Interviewer: An arginine stands out on one helix of this target, with a glutamate about a turn away on either side. The protein is a DUF370 domain-containing protein from a Bacillota bacterium, possibly just one domain of it, and the binder is an antibody Fv.

The target sequence is: MFLHIGQEESILMKDIVAIIDIKAEKTSVYTREFLRTAAEEGFVKGEPEKPKSFVVTNNRIYLSPISASTLKKRVSDFLNL

The starting heavy chain (HC) and light chain (LC) variable domains are: VH: EVQLQESGAELVRPGTSVKMSCKAAGYTGIFYEIGWVKQRPGHGLEWIGDIIPGIGITNYNEKFKGKATLTADTSSSTAYMQLSSLTSEDSALYYCARLRLRRRKPKAYWGQGTLVTVSA VL: DIVMTQSPASLSASVGETVTITCRASENVGRFLTWYQQKQGKSPQLLVYNREIDVEGVPSRFSGSGSGTQFSLKINSLQPEDFGSYYCQHPFKVPKTFGTGTKLEIK

The predicted pose of the binder on its target:
């Protein structure tokens, strides 16, 4: 079961820990330090020109040009929630 | 070790633009947050903004929006800052800086500074 | 914007003395307060990260404390190489403003 996150990238829905609005990087020092650390350690994938969200999995963070609200809705619709 | 090498001093005229560079020497591939800082005598340190090329995010101090434009080229490990519509207020020393977390023990790297002189 | 005010603006002290420099934030920044040292003609150097976190290569005589809106940098047993300017900065939110600065002169 896959969630398409743009840039021809798909993620197993069972592996998703969180879907976070990219604006949290700008408004949350905790999120900013988390993303900086993850990028330094090589856990970030994706280089969209205008990232709108990031998707946290067990072993990697994916940048997506698709908004967090849209991705969450797609997951919710698939699970009939 | 990572060293930040900034481009050389600039003598420029009012109303023009200047683009300076910050290369992460000894670093290959993606580099992390690069911050930019302005220093004028008598004005201390001013934070301009930062860019995180690995995740495609740029943050600006509102005071510098429209004045400064931050970009990066990850293939060359180089960050850039362009200053537009230059005035005498833009004459300053400009630093780039990077913070690195090494097993939760941070270390900062600063460039040597790019001196910009705006002269009529 | 969060205004960062340092005190004192300048300070003279002798080698071997202990000094304390303060930084006041106009808003609560939690633990997110960083200290830099800048020697004349040199780039700034990180001394203390996020209030109290040890920085690689910094002598143990430098220590940070405080929280919220009031922070201090303590320098025990001043050495000749400690003279210069000291700046606080918060990375708490954009803009990540610097403090007004403290110039430390060795008597």
């Amino acid at each position: 079961m896959f969630l398409h996150i743009g840039q021809e990238e798909s993620i197993l829905m069972k592996d998703i820990v969180a879907i976070i609005d990219i604006k949290a990087e700008k408004t949350s020092v905790y999120t900013r330090e988390f993303l900086r650390t993850a990028a330094e350690e090589g856990f970030v994938k994706g280089e969209p020109e205008k990232p709108k969200s990031f998707v946290v999995t067990n072993n990697r963070i994916y940048l997506s040009p698709i908004s967090a609200s849209t991705l969450k809705k797609r997951v919710s619709d698939f699970l009939n929630l | 070790e990572v060293q930040l090498q900034e481009s050389g001093a600039e003598l420029v005229r009012p109303g023009t633009s200047v683009k300076m560079s910050c290369k992460a020497a000894g670093y290959t591939g993606i580099f992390y947050e690069i911050g930019w800082v302005k220093q004028r005598p008598g004005h201390g340190l001013e934070w301009i903004g930062d860019i995180i090329p690995g995740i495609g995010i740029t943050n600006y101090n509102e005071k510098f929006k429209g004045k400064a434009t931050l970009t990066a080229d990850t293939s060359s490990s180089t960050a850039y800052m362009q200053l537009s519509s230059l005035t005498s207020e833009d004459s300053a020393l400009y630093y780039c800086a990077r913070l690195r977390l090494r097993r939760r023990k941070p270390k900062a790297y600063w460039g040597q500074g790019t001196l910009v002189t705006v002269s009529a | 914007d969060i205004v960062m005010t340092q005190s004192p603006a300048s300070l003279s002290a002798s080698v071997g003395e202990t000094v304390t420099i303060t930084c006041r934030a106009s808003e609560n920044v939690g633990r997110f307060l960083t200290w830099y040292q800048q020697k004349q003609g040199k780039s700034p150097q990180l001394l203390v990260y996020n209030r109290e976190i040890d920085v690689e290569g910094v002598p143990s005589r430098f220590s940070g404390s405080g929280s919220g809106t009031q922070f201090s940098l303590k320098i025990n047993s001043l050495q000749p190489e400690d003279f210069g300017s000291y700046y606080c900065q918060h990375p708490f939110k954009v803009p990540k403003t610097f403090g007004t600065g403290t110039k430390l002169e060795i008597k």

How should I picture the site?

Designer: That arginine is target Arg36, between Glu33 and Glu40. Arg32 adds another charge, while Val29, Leu35 and Leu63 offer nonpolar surface. Numbering runs sequentially along each chain, without an antibody scheme. Every structure and outcome here comes from computer prediction, with nothing measured in a lab. Each candidate is built on the best design so far and compared with it.

Interviewer: What happens with LC Phe32Leu?

Designer: Predicted affinity falls. This CDR-L1 phenylalanine rests against target Val29, and with leucine the complex cannot be placed reliably. A broad, flat ring may cover the valine better than a smaller, branched side chain.

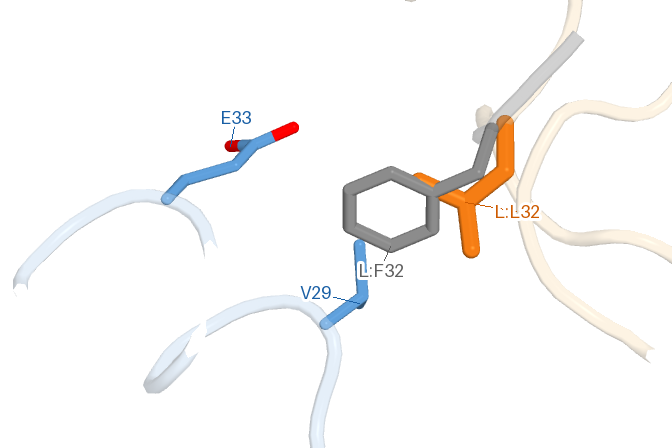
LC Phe32Leu near target Val29 and Glu33, with the old side chain gray, the new one orange and target residues blue. These views use one predicted model apiece and draw its polar contacts as dashes; the text goes by what most predictions agree on, which may be fewer bonds.

Interviewer: And the same substitution in CDR-L3, LC Phe92Leu?

Designer: It is predicted to bind worse. Phe92 only grazes target Val29 and Arg32, yet the leucine version has no dependable binding mode. Such light contact hardly explains the loss, though the ring might help shape its loop.

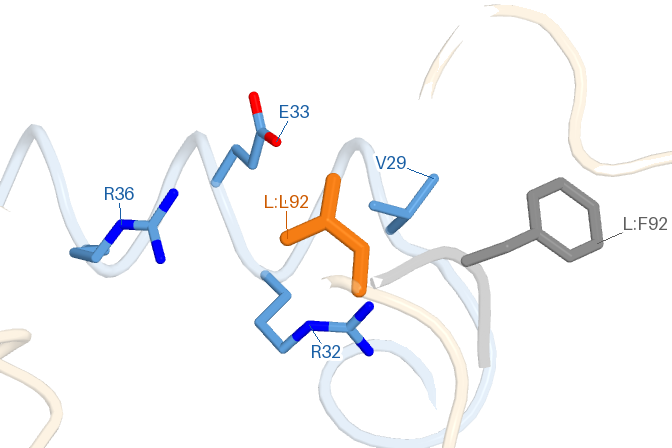
LC Phe92Leu, laid onto the earlier design's pose, with target Val29, Arg32, Glu33 and Arg36.

Interviewer: How does HC Ile55Leu fare in CDR-H2?

Designer: That substitution is computed to be unfavorable. Ile55 lies against target Leu63, and with leucine the pose becomes uncertain. These side chains are equal in size and similarly hydrophobic, so the position of the branch probably matters.

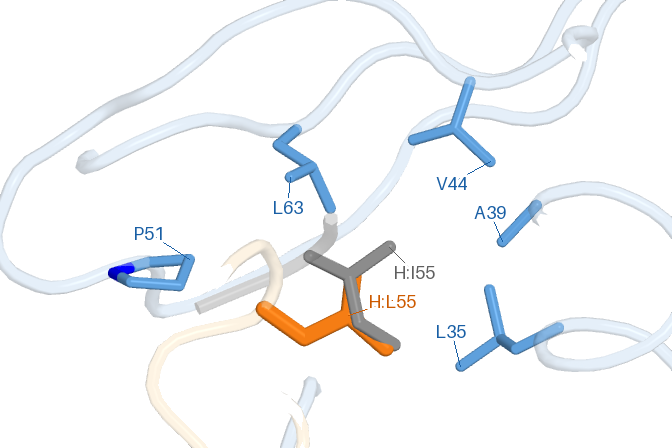
HC Ile55Leu among target Leu35, Ala39, Val44, Pro51 and Leu63.

Interviewer: What about HC Arg98Ile?

Designer: It is predicted to destabilize the complex. Arg98, in CDR-H3, forms a salt bridge with target Glu40. Isoleucine has neither the charge nor the reach for that, which plausibly explains why no convincing pose emerges.

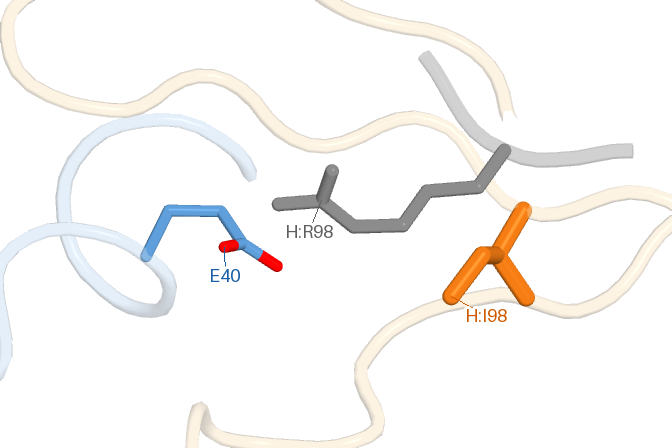
HC Arg98Ile beside target Glu40.

Interviewer: Suppose a candidate combines HC Leu101Tyr/LC Lys93Trp.

Designer: The pair is predicted to bind worse. Leu101 in CDR-H3 leans on target Thr37, while Lys93 in CDR-L3 has no consistent partner. With both aromatics present, the arrangement is unreliable. Their bulk may be hard to accommodate, but I cannot blame either alone.

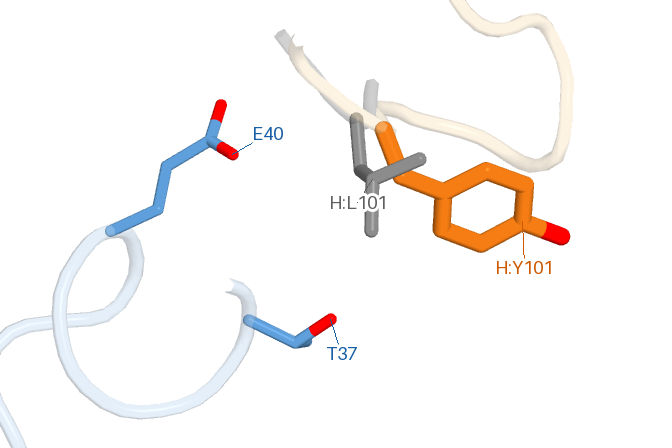
HC Leu101Tyr, laid onto the earlier design's pose, with target Thr37 and Glu40.

Interviewer: What does reversing a charge do, with LC Lys96Glu?

Designer: Predicted affinity stays about level. This CDR-L3 lysine sits close to target Arg32, positive against positive, whereas glutamate forms salt bridges with target Arg32 and Arg36. LC Phe92 also gains a backbone hydrogen bond with target Val29. However, HC Asp50 now lies near the equally negative target Glu25. That repulsion, or the cost of stripping water from glutamate, may cancel the gains. The substitution is not kept.

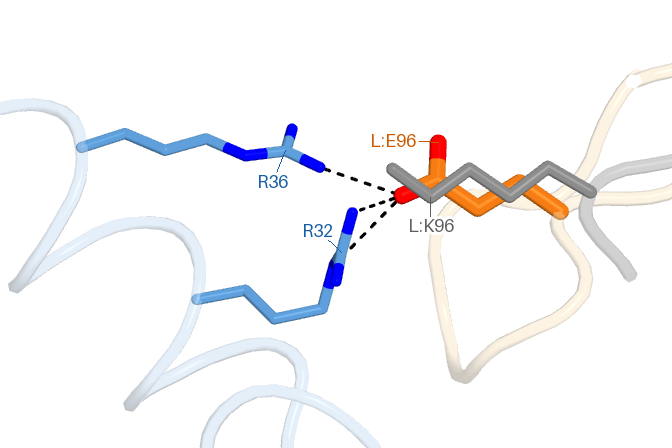
LC Lys96Glu with target Arg32 and Arg36.

Interviewer: And LC Asn50Asp, in CDR-L2?

Designer: Predicted affinity drops. Asn50 just brushes target Glu33, and the aspartate version finds no trustworthy pose. The shapes are nearly identical, so the likely cause is a new negative charge beside a glutamate.

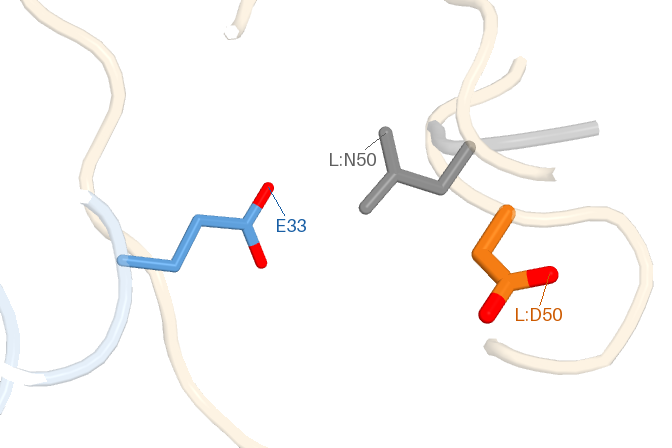
LC Asn50Asp, laid onto the earlier design's pose, near target Glu33.

Interviewer: What comes of LC Tyr49Trp/Asn50Gly?

Designer: Together they are computed to be unfavorable. The framework residue Tyr49 hydrogen-bonds to target Glu33 and Arg36. Tryptophan lacks its hydroxyl, and glycine removes the neighboring side chain and may loosen the loop. The binding mode becomes uncertain, and either substitution could be responsible.

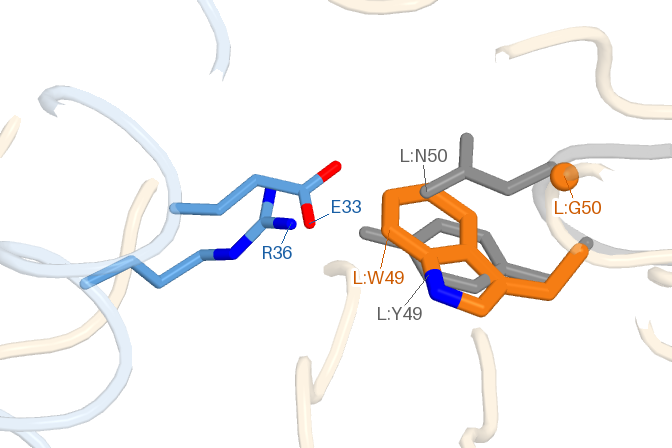
LC Tyr49Trp/Asn50Gly, laid onto the earlier design's pose, with target Glu33 and Arg36.

Interviewer: How about HC Tyr32Arg/LC Lys96Arg?

Designer: This candidate is predicted to destabilize the complex, so the starting design remains the best design so far. HC Tyr32, in CDR-H1, has no lasting target contact at this stage. Arginine at LC position 96 keeps a positive charge where lysine faces target Arg32, which seems unhelpful. But with no reliable pose, and both substitutions arriving together, the cause stays open.

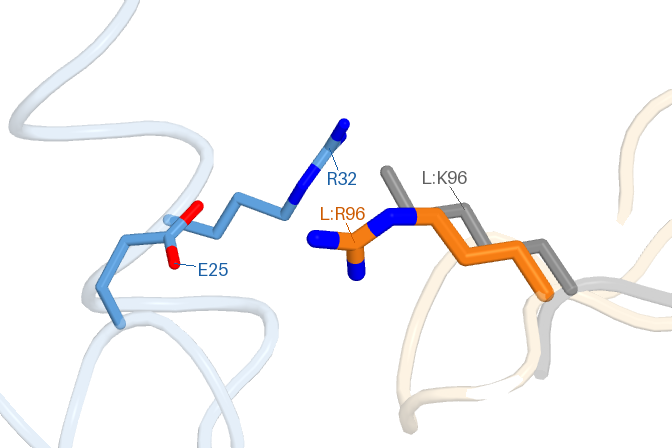
LC Lys96Arg with target Glu25 and Arg32.

Interviewer: And LC Lys96Leu?

Designer: Predicted affinity rises, and this becomes the best design so far. Leucine makes only faint contact with target Arg32, but the repulsion is gone. HC Glu33 now nestles against target Arg36, LC Pro91 meets target Val29, and LC Phe92 gains the backbone hydrogen bond to that valine. Since glutamate merely breaks even here, I infer that this spot prefers a neutral side chain to either charge.

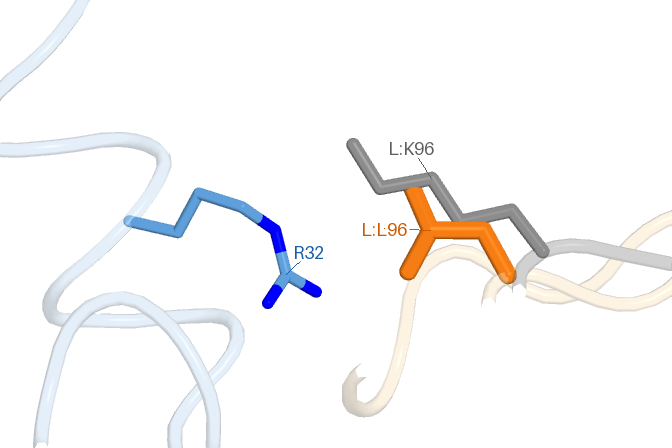
LC Lys96Leu beside target Arg32.

Interviewer: With that leucine in place, what does HC Gly56Tyr do?

Designer: It is predicted to stabilize the complex, and is carried forward. The CDR-H2 glycine hardly reaches target Glu49 and Pro51. Tyrosine lies against target Glu47, Pro51 and Leu63, taking over the Leu63 contact from HC Ile55. HC Asn59 also settles against target Lys26, and LC Leu96 against target Arg32. Aromatic rings sit well on proline and leucine, so the gain probably comes from covering surface that glycine leaves bare.

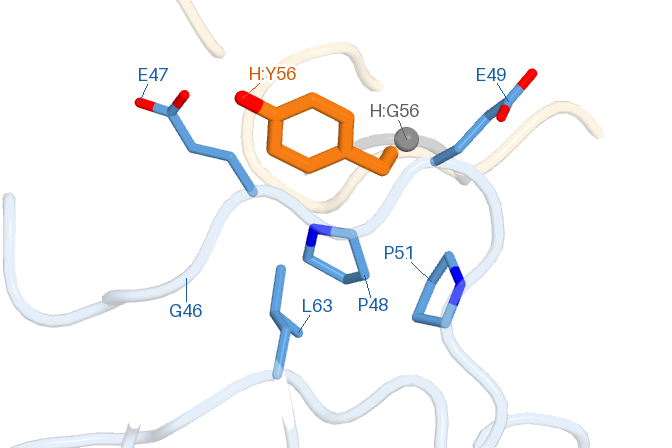
HC Gly56Tyr with target Gly46, Glu47, Pro48, Glu49, Pro51 and Leu63.

Interviewer: What about HC Phe31Val, in CDR-H1?

Designer: Predicted binding is essentially unchanged, and phenylalanine stays. Either side chain only skims target Ala39. Elsewhere, the backbone of LC Pro91 gains a hydrogen bond to target Arg32, while HC Asp50 loses a salt bridge to that arginine and the new Asn59 and Leu96 packing fades. The position looks peripheral.

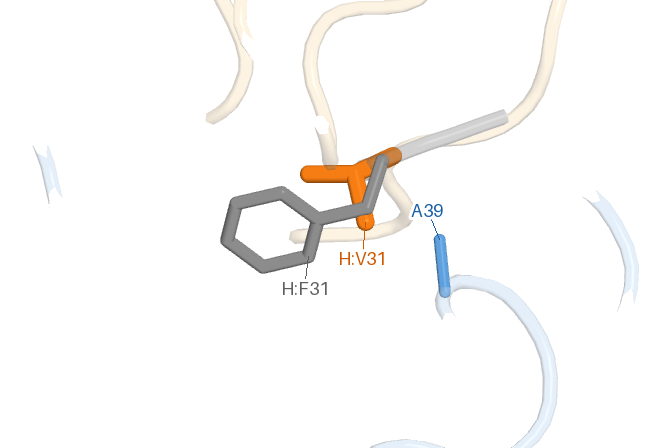
HC Phe31Val near target Ala39.

Interviewer: How does HC Ile52Ala turn out?

Designer: It is predicted to bind better, giving a new best design so far. Ile52 in CDR-H2 presses on target Arg36, which alanine scarcely reaches. HC Glu33 also loses its packing on Arg36, and HC Asn59 its packing on target Lys26. These losses do not explain a gain. Perhaps the smaller side chain leaves the arginine more room among its acidic partners.

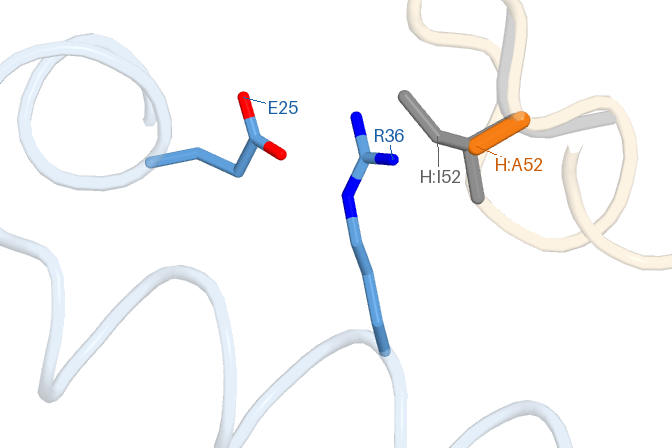
HC Ile52Ala with target Glu25 and Arg36.

Interviewer: And HC Leu99Pro/Leu101Thr, both in CDR-H3?

Designer: The pair is computed to be favorable, and both are kept. Position 99 has no stable target contact before or after. Leu101 by now rests on target Glu33, and threonine gives that up. Instead, HC Arg100 forms a salt bridge with target Glu33, and HC Glu33 packs against target Arg36 again, though it also nears the negative target Glu40. Some contacts disappear, including the hydrogen bond from LC Tyr49 to target Glu33. The loop may be reshaped to present its arginines better, but neither substitution can take the credit alone.

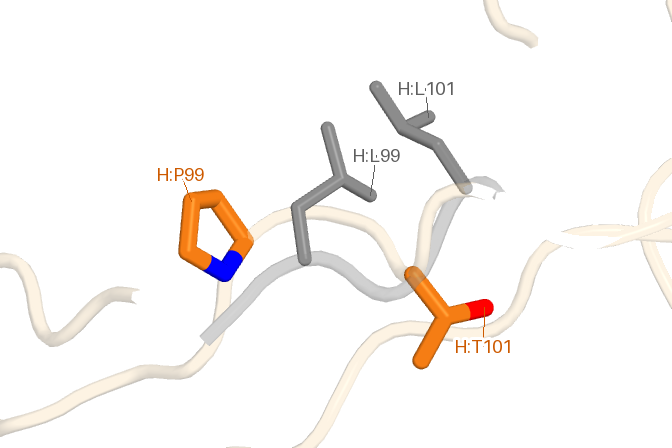
HC Leu99Pro/Leu101Thr, with the old binder laid onto the new pose and no target residue close enough to be drawn.

Interviewer: What happens with HC Arg102Trp?

Designer: Predicted affinity falls. This CDR-H3 arginine forms salt bridges with target Glu33 and Glu40 and lies along target Arg36, Thr37 and Glu40, despite sharing the charge of Arg36. Tryptophan only grazes Glu33 and Thr37. LC Tyr49 recovers its hydrogen bond and HC Tyr32 reaches target Ala39, but these apparently cannot replace the lost charge pairing.

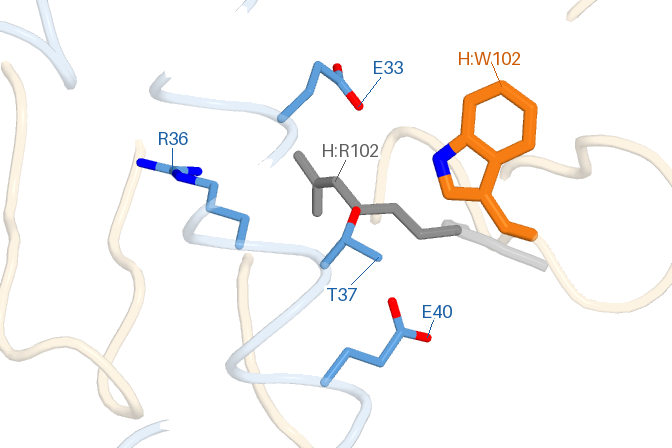
HC Arg102Trp with target Glu33, Arg36, Thr37 and Glu40.

Interviewer: And HC Arg102Lys?

Designer: Lysine is also predicted to bind worse. It keeps the charge but makes only marginal contact with target Glu40, although HC Arg100 picks up a hydrogen bond to target Thr37. Taken with tryptophan, this suggests that neither bulk nor charge suffices. Arginine's long reach and flat, forked tip seem necessary to span the glutamates.

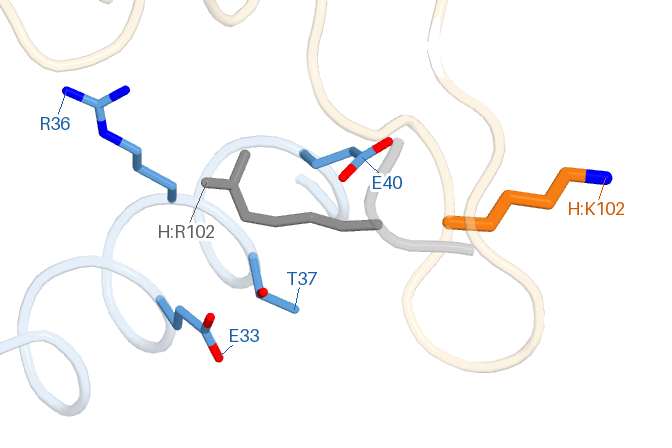
HC Arg102Lys with target Glu33, Arg36, Thr37 and Glu40.

Interviewer: What does HC Asp50Ser do?

Designer: It is predicted to destabilize the complex severely. Asp50 in CDR-H2 forms a salt bridge with target Arg36, whereas serine holds no steady contact. HC Arg102 also comes away from Arg36, and new contacts from HC Tyr32 and LC Tyr49 do not compensate. I infer that the aspartate anchors Arg36 and offsets its charge, letting Arg102 lie alongside.

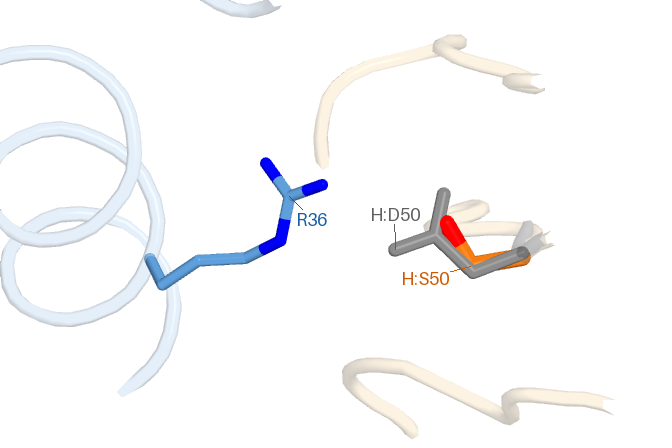
HC Asp50Ser beside target Arg36.

Interviewer: Which design comes out best overall?

Designer: The one carrying HC Ile52Ala/Gly56Tyr/Leu99Pro/Leu101Thr and LC Lys96Leu. It is predicted to bind far better than the start, with a confidently modelled interface.

Its sequences are: VH: EVQLQESGAELVRPGTSVKMSCKAAGYTGIFYEIGWVKQRPGHGLEWIGDIAPGIYITNYNEKFKGKATLTADTSSSTAYMQLSSLTSEDSALYYCARPRTRRRKPKAYWGQGTLVTVSA VL: DIVMTQSPASLSASVGETVTITCRASENVGRFLTWYQQKQGKSPQLLVYNREIDVEGVPSRFSGSGSGTQFSLKINSLQPEDFGSYYCQHPFKVPLTFGTGTKLEIK

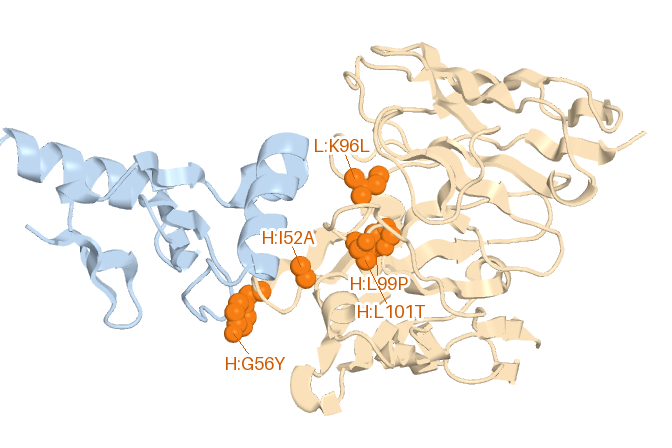
The whole final complex, with the target pale blue, the binder pale orange and the side chains that differ from the start as orange spheres.

Interviewer: So what does this target want from a binder?

Designer: The predictions favor matched charges along the helix. Target Arg36 pairs with acidic HC Glu33 and Asp50, and the aspartate is especially costly to lose. Target Glu33 and Glu40 take arginines, with HC Arg100 on the former, Arg98 on the latter and Arg102 spanning them.

Around that center, they favor well-fitted packing: HC Tyr56 over target Pro51 and Leu63, HC Ile55 now against target Leu35 and Val44, and LC Phe32 and Phe92 around target Val29. They also favor small alanine at HC position 52, neutral leucine at LC position 96, and HC Pro99 with Thr101 as a pair.

They argue against a positive charge at LC position 96, a negative one at LC position 50, and seemingly mild swaps, such as leucine for those phenylalanines or for Ile55, or lysine for Arg102.